# Designing a minibinder against an archaeal 4VR domain protein

The target is a 4-vinyl reductase (4VR) domain-containing protein from a Candidatus Bathyarchaeota archaeon, possibly just one domain of it: MEKHAPISLNWLVKEWDKISESVYKTFGSGSAFILRCVGIGVGKGYAEVIKSYGLTFQESLQLLREYFVKRSLGKLKFSEIRMDNASGKIIIQETSLQNSHSRYILYGVIVGFLEEIAKKKIYVREIKNEFPTLMEAEFRLMEGEI

The starting design is a 76-residue, three-helix minibinder: MDKSDDEQLRDIFSRATKKFFKKAASGDFNFSDHDLFTDEEKEFIAKYFGFGDEELEDFEKNFKKFLKDLYDFFFR

Structure prediction before any mutation:
Amino acid sequence: MEKHAPISLNWLVKEWDKISESVYKTFGSGSAFILRCVGIGVGKGYAEVIKSYGLTFQESLQLLREYFVKRSLGKLKFSEIRMDNASGKIIIQETSLQNSHSRYILYGVIVGFLEEIAKKKIYVREIKNEFPTLMEAEFRLMEGEI
Amino acid sequence: MDKSDDEQLRDIFSRATKKFFKKAASGDFNFSDHDLFTDEEKEFIAKYFGFGDEELEDFEKNFKKFLKDLYDFFFR
Repeated sequence: MEKHAPISLNWLVKEWDKISESVYKTFGSGSAFILRCVGIGVGKGYAEVIKSYGLTFQESLQLLREYFVKRSLGKLKFSEIRMDNASGKIIIQETSLQNSHSRYILYGVIVGFLEEIAKKKIYVREIKNEFPTLMEAEFRLMEGEI
Repeated sequence: MDKSDDEQLRDIFSRATKKFFKKAASGDFNFSDHDLFTDEEKEFIAKYFGFGDEELEDFEKNFKKFLKDLYDFFFR
């Protein structure tokens, strides 16, 4: 079927949780870092695809938000954006992911996407983790376009 | 320029993931284990995490499977 393979989304989420746990077994306390690094690669890959669209920074954020909803990764919001230092808050609500370690991949995707679009390093720090209902982080672009 | 070990590891993993996804988007899912990391990168990973040969082999296998499943989740 075009949207859902015979293997359901629940199977993919379950397999994701097993893989996140396997990364945890392999790296222990380092698993959050590795998962974030993987997400960064995913996010940069996605950003490269959309670069040819000629989108503004804000249009790119909208596309990322729509992607998150489309894949049931959660409702992604950006708030408290400061144009003078390209900083803001990331909010993710109601993710369908079941293993809380998977949130590090989500942060990586956002960071990698933003880094590729802005061509600057992004600092991100988790502020709140009420997985899967609410996660909050702050981000800061060292230099970037809003 | 000098990179910290953490920065170097970040670059290794993010580059490998990006490379895999670009090839998968073009329909090429037949990565060998050698395509994902160079020999130098494998040596760095093994040293950083304290992997022996068996652990590194298991990691490479599981990581490639993980990336395939992740691509299917995000893009299919």

The site on the target is mostly helical. Its hydrophobic surface includes Trp16, Ile19, Val23, Phe27, Phe33, Val38 and Val42, alongside Gly41 and Gly45, while Glu48, Glu115 and Lys121 supply charges. The structures and binding effects below may be plausible, but both are computed rather than measured.

## 1. Phe49His and Phe75Pro

These substitutions fall in binder helices 2 and 3. The starting design cannot be placed reliably on the target, so neither phenylalanine has assignable partners. The predicted effect is negative, and the start remains the current lead. The mutant's placement is also uncertain, so contacts offer no explanation.

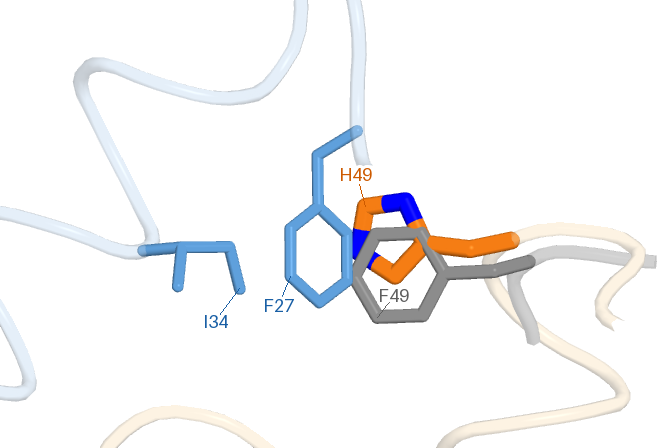
Phe49His, with the old side chain in gray, the new one in orange, and target Phe27 and Ile34 in blue. The close-ups each come from a single predicted structure, whose polar contacts are dashed; the text counts only contacts that most of the models share.

## 2. Phe49Met and Phe63Ala

Binder position 49 becomes a flexible methionine, and Phe63 in helix 3 loses its ring. The pair has a negative predicted effect. Removing aromatic bulk might loosen the binder's core, but there is still no trustworthy interface to inspect.

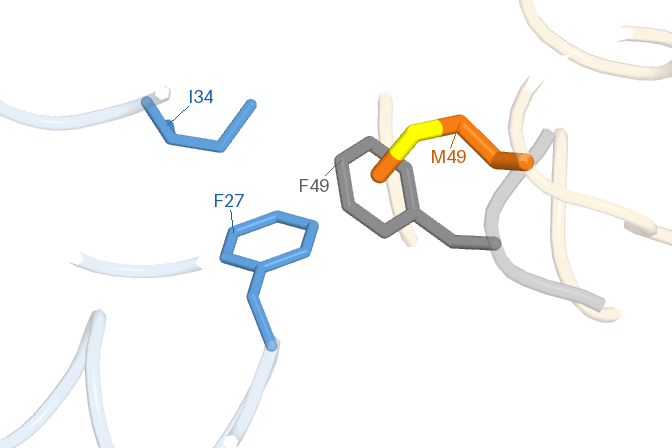
Phe49Met beside target Phe27 and Ile34.

## 3. Arg76Asn

The binder's C-terminal arginine becomes a shorter, uncharged amide. The predicted effect is essentially neutral, and the substitution is not kept. Docking remains unresolved with either side chain.

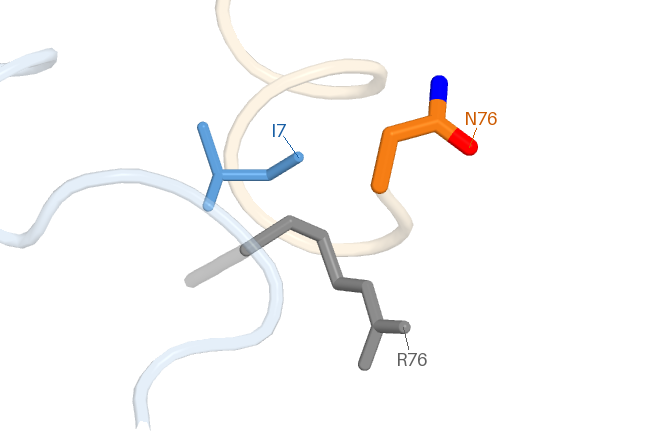
Arg76Asn near target Ile7, with the old binder superposed on the new pose.

## 4. Asp6Leu, Lys18His and Phe63Val

Two charged residues in binder helix 1 change, and Phe63 becomes smaller and branched. Here the predicted effect is negative. Without a defined binding mode, I cannot say which substitution is responsible.

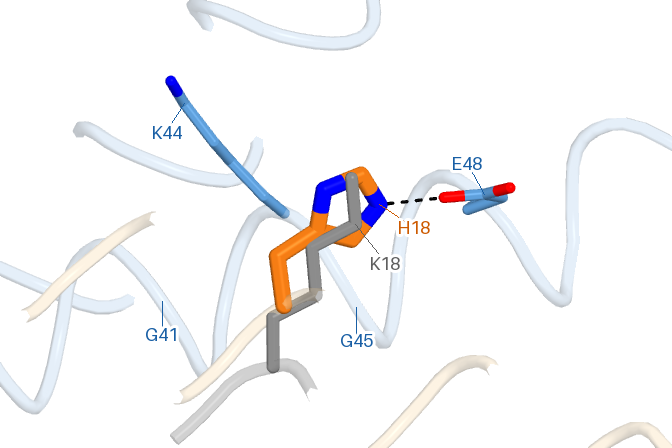
Lys18His with target Gly41, Lys44, Gly45 and Glu48.

## 5. Asp6Ile and Asp69Val

Aspartates in binder helices 1 and 3, neither with assignable partners, become branched hydrophobic residues. The predicted effect is positive, and this mutant becomes the current lead.

A well-defined complex now appears, with binder Ile6 against target Phe33 and binder Val69 against target Glu15 and Ile19. Nonpolar side chains probably suit these patches better than carboxylates, and Asp69 may have repelled target Glu15. Either substitution, or both, could account for the gain.

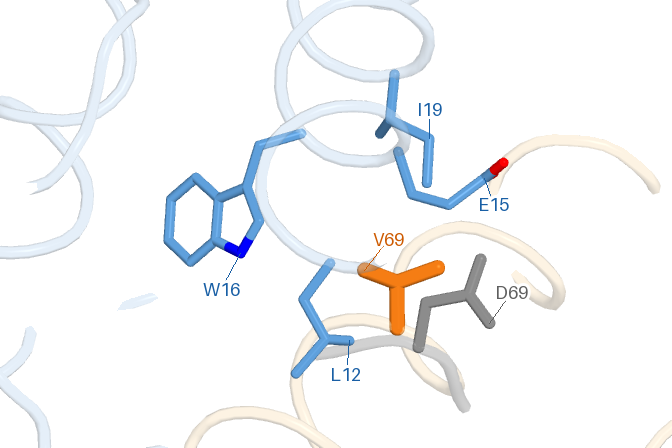
Asp69Val among target Leu12, Glu15, Trp16 and Ile19.

## 6. Arg10Trp, Lys18Asn and Phe73Arg

In helix 1, binder Arg10 lies along target Cys37, Ile40 and Met142, forms a salt bridge with Glu115 and hydrogen-bonds to the Ile122 backbone, despite the nearby positive charge of Lys121. Binder Lys18 covers target Gly41 and pairs with Glu48. In helix 3, Phe73 rests against target Leu12, Trp16, Leu73 and Leu97.

The predicted effect is strongly negative, and the defined pose disappears. Losing salt bridges while putting a charge into a hydrophobic pocket is a likely cause.

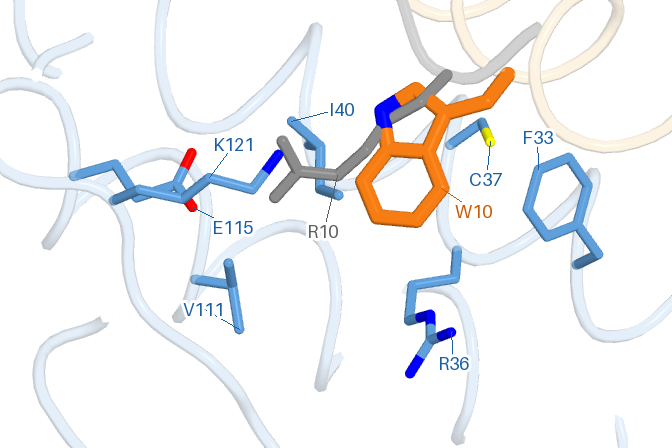
Arg10Trp with target Phe33, Cys37, Ile40, Glu115 and Lys121.

## 7. Ile6Val, Glu7Asp and Phe13Tyr

All three lie in binder helix 1, where Ile6 touches target Phe33, Glu7 pairs with target Lys121, and Phe13 meets target Phe27 and Ile34. Conservative as the substitutions are, their predicted effect is negative. The docking becomes uncertain, perhaps because the shorter side chains lose reach or the added hydroxyl sits poorly among nonpolar neighbours.

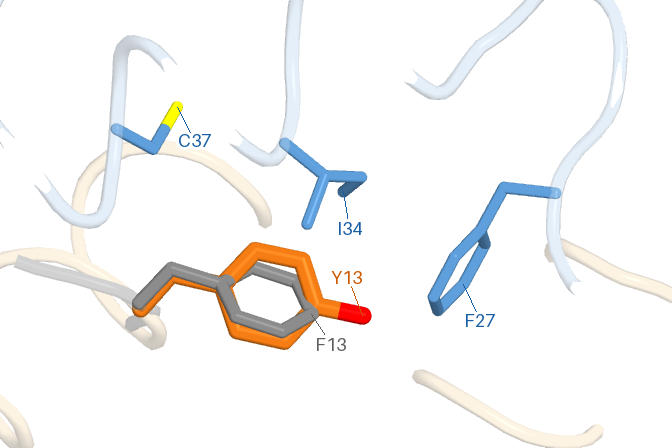
Phe13Tyr beside target Phe27, Ile34 and Cys37.

## 8. Arg10His and Phe74Trp

Histidine replaces the arginine paired with target Glu115. In binder helix 3, tryptophan replaces Phe74, which nestles among target Val42, Tyr67, Leu73 and Ile105. The predicted effect is negative, with no dependable placement. Histidine is probably too short and too weakly charged to keep the salt bridge, and the indole may crowd its pocket.

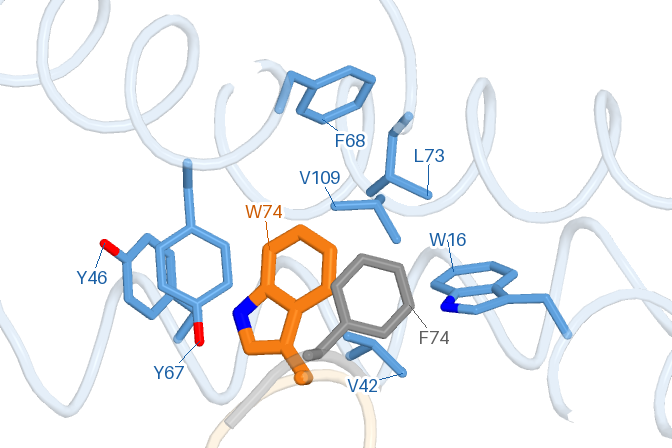
Phe74Trp among target Trp16, Val42, Tyr67 and Leu73.

## 9. Arg10Lys

This substitution keeps the binder's positive charge facing target Glu115 but removes the guanidinium group. On its own, it has a negative predicted effect.

Lys10 touches target Phe33 and Cys37 but makes neither the Glu115 salt bridge nor the Ile122 backbone hydrogen bond, and some packing shifts elsewhere. I infer that charge is insufficient here, and that arginine's reach and hydrogen-bonding geometry matter.

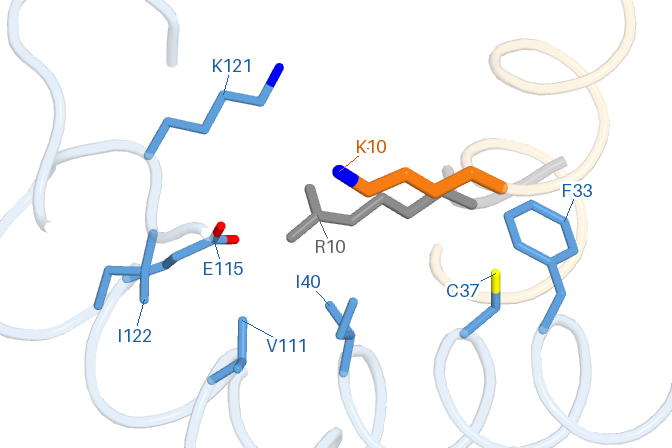
Arg10Lys with target Phe33, Cys37, Glu115 and Ile122.

## 10. Arg10Trp and Phe66Leu

The same arginine changes along with Phe66 in binder helix 3, which contacts target Ile19, Val23, Leu35, Val38 and Ile105. A large negative effect is predicted, and the complex is no longer well defined. Tryptophan cannot form the salt bridge, which may explain much of the loss; leucine's share is unknown.

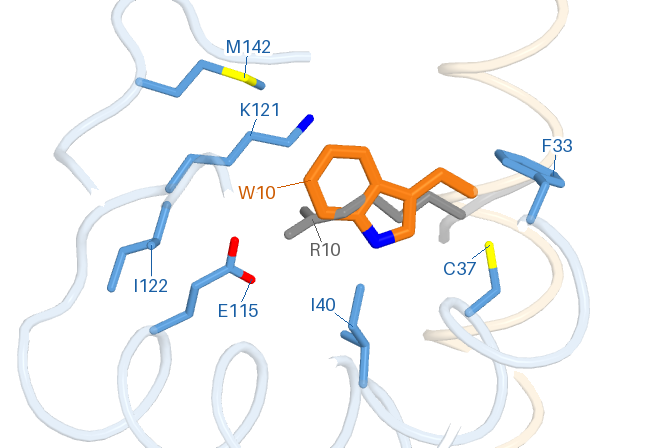
Arg10Trp near target Cys37, Glu115, Ile122 and Met142.

## 11. Arg10Lys, Phe49Met and Phe66Leu

Binder positions 10 and 66 change together with Phe49, which leans on target Phe27 and Ile34. The predicted effect is strongly negative, leaving no reliable pose. The loss exceeds that of Arg10Lys alone, suggesting that one or both phenylalanine replacements add a cost in this background.

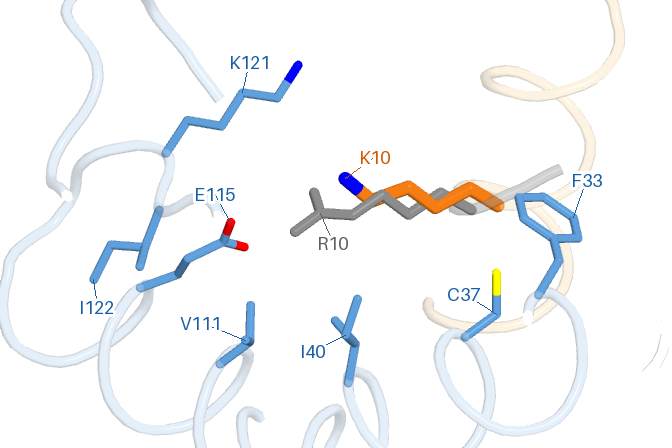
Arg10Lys beside target Ile40, Val111, Glu115 and Lys121.

## 12. Phe66Glu

A carboxylate replaces the binder ring lying against target Ile19, Val23 and Val38. The predicted effect of this single substitution is sharply negative, and the binder loses its settled position. Burying a charge against these aliphatic side chains probably carries a heavy desolvation penalty.

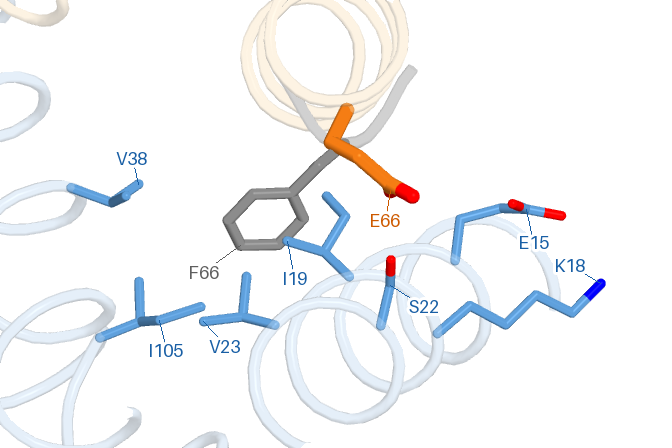
Phe66Glu among target Ile19, Val23, Val38 and Ile105.

## 13. Phe66Ala and Phe73Tyr

Binder Phe66 is trimmed to a methyl group over that same patch, while Phe73, beside target Leu12 and Trp16, gains a hydroxyl. Together they give a negative predicted effect and an uncertain pose. A cavity at 66 or an unsatisfied hydroxyl at 73 could be responsible.

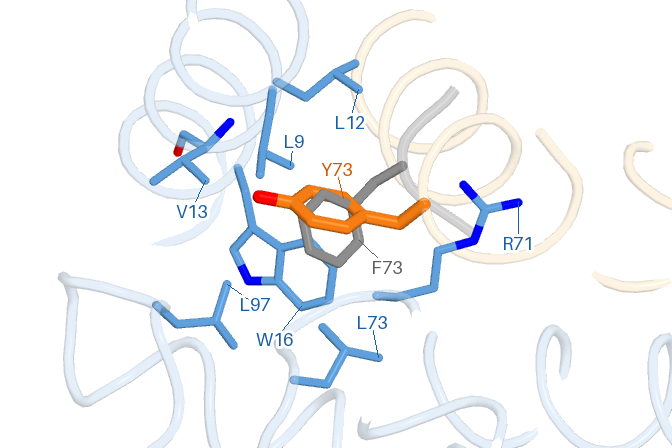
Phe73Tyr among target Leu12, Trp16, Arg71 and Leu73.

## 14. Lys22Met and Phe49Tyr

Lys22 in binder helix 1 only grazes target Glu48, while Phe49 contacts target Phe27 and Ile34. The predicted effect is positive, and both substitutions pass into the current lead.

Met22 lies over target Gly45 and Glu48, and Tyr49 retains target Phe27. Binder Arg10 and Phe13 also pick up target Phe33. Methionine may be covering the helix surface that glycine leaves exposed, although its contribution cannot be separated from tyrosine's.

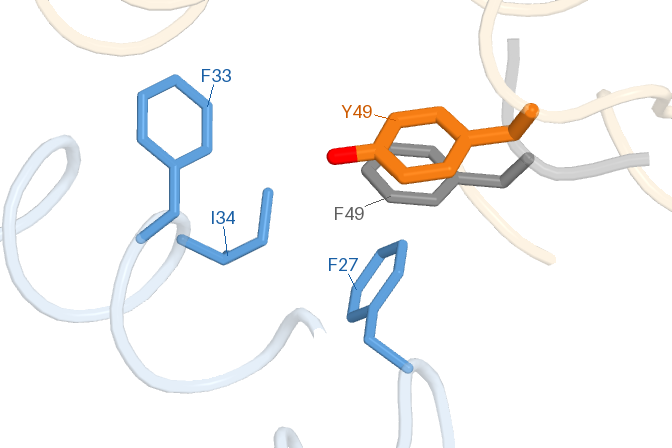
Phe49Tyr with target Phe27, Phe33 and Ile34.

## 15. Arg15Asn, Thr17Ala and Phe66Ile

In binder helix 1, Arg15 has no persistent partner and Thr17 faces target Val38 and Gly41. In the current lead, Phe66 touches target Ser22 and Val23. This combination has a positive predicted effect, and all three are carried forward.

Asn15 makes no stable contact, Ala17 keeps threonine's partners, and Ile66 engages target Ile19 and Val38. Smaller nonpolar side chains at 17 and 66 may let the helices fit more snugly. No single substitution can take the credit, but position 66 evidently need not be aromatic.

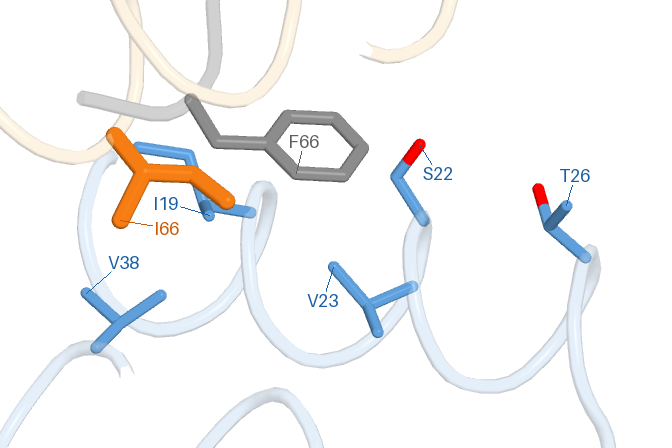
Phe66Ile among target Ile19, Ser22, Val23 and Val38.

## 16. Asn62Met

Asn62, in binder helix 3, makes no lasting contact with the target. With methionine there, the predicted effect is positive, and the mutant becomes the current lead.

Met62 reaches target Phe27, plausibly extending the hydrophobic interface with its longer, flexible side chain. Elsewhere, binder Ile66 adds target Val23, and binder Lys18 forms a salt bridge with target Glu48.

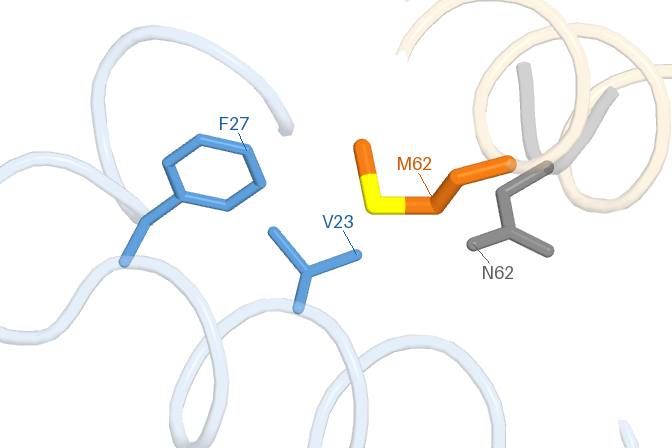
Asn62Met beside target Val23 and Phe27.

## 17. Ser14Ala and Ala17Tyr

On binder helix 1, Ser14 touches target Ile40, and Ala17 sits against target Val38 and Gly41. The predicted effect is strongly negative.

Both new residues keep those partners, but binder Arg10 loses its hydrogen bond to target Ile122, Lys18 its salt bridge to target Glu48, and Ile66 its contact with target Val23. I suspect the bulky tyrosine displaces the helix, though Ser14Ala may contribute.

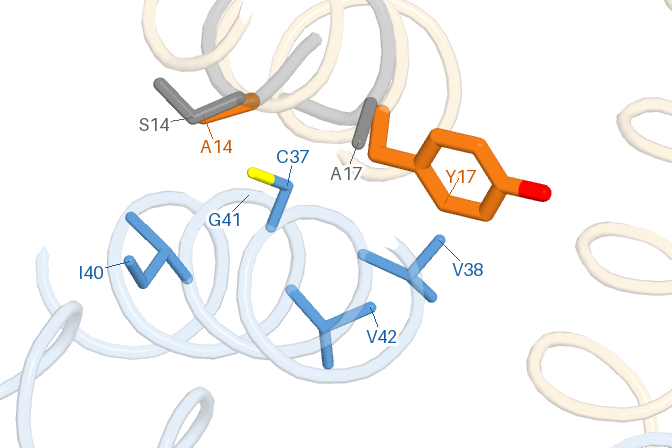
Ala17Tyr and Ser14Ala with target Val38, Ile40 and Gly41.

## 18. Ser14Thr, Ala17Gln and Phe59Lys

The same small binder residues both grow, and lysine replaces Phe59 in helix 3, a partner of target Phe27. The predicted effect is large and negative, and the mutant cannot be docked with confidence. Crowding near target Gly41 and lost aromatic packing are both reasonable explanations.

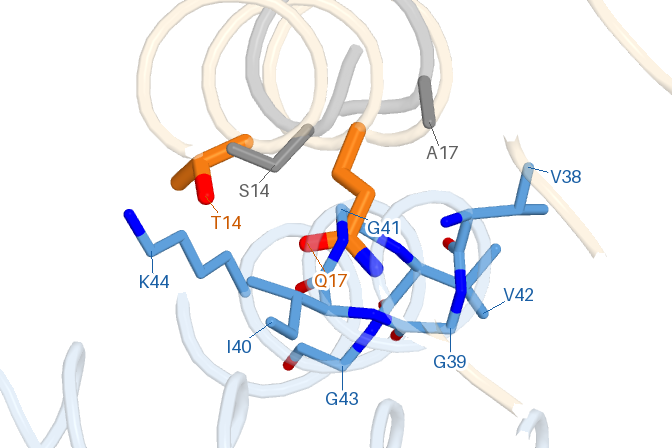
Ala17Gln and Ser14Thr near target Val38, Ile40 and Gly41, with the mutant superposed on the earlier design's pose.

## The resulting design and what the target wants

Mutant 16 is the best design overall, with a confidently modelled interface and a strongly positive predicted effect relative to the start. It carries Asp6Ile, Arg15Asn, Thr17Ala, Lys22Met, Phe49Tyr, Asn62Met, Phe66Ile and Asp69Val.

Its sequence is: MDKSDIEQLRDIFSNAAKKFFMKAASGDFNFSDHDLFTDEEKEFIAKYYGFGDEELEDFEKMFKKILKVLYDFFFR

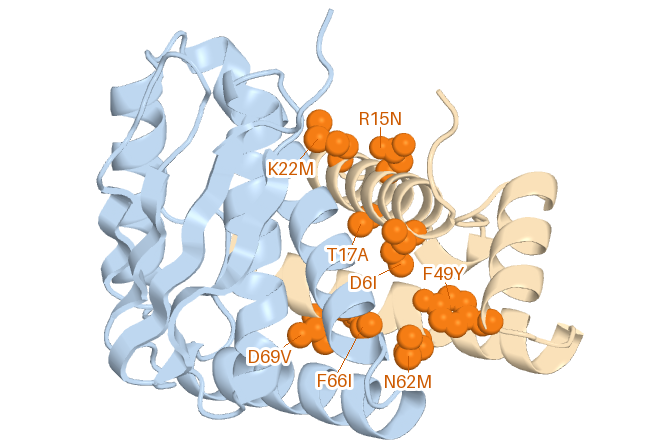
The final complex, with the target in pale blue, the binder in pale orange, and side chains that differ from the start as orange spheres.

On binder helix 1, the predictions favor hydrophobic residues at 6 and 13 against target Phe33, and arginine at 10 to reach target Glu115 and the Ile122 backbone. They favor small residues at 14 and 17 opposite target Ile40 and Gly41, lysine at 18 for target Glu48 and Glu116, and methionine at 22 over target Gly45.

On helix 3, they favor a continuous nonpolar face: Phe59 and Met62 on target Phe27, Ile66 and Val69 around target Ile19, and Leu70, Phe73 and Phe74 around target Trp16.

The evidence is cleanest at binder positions 10, 62 and 66, where single substitutions were made; the rest comes from combinations and modelled contacts. The predictions argue against replacing Arg10, even with lysine, against placing charges on the hydrophobic face, and against adding bulk where helix 1 passes target Gly41.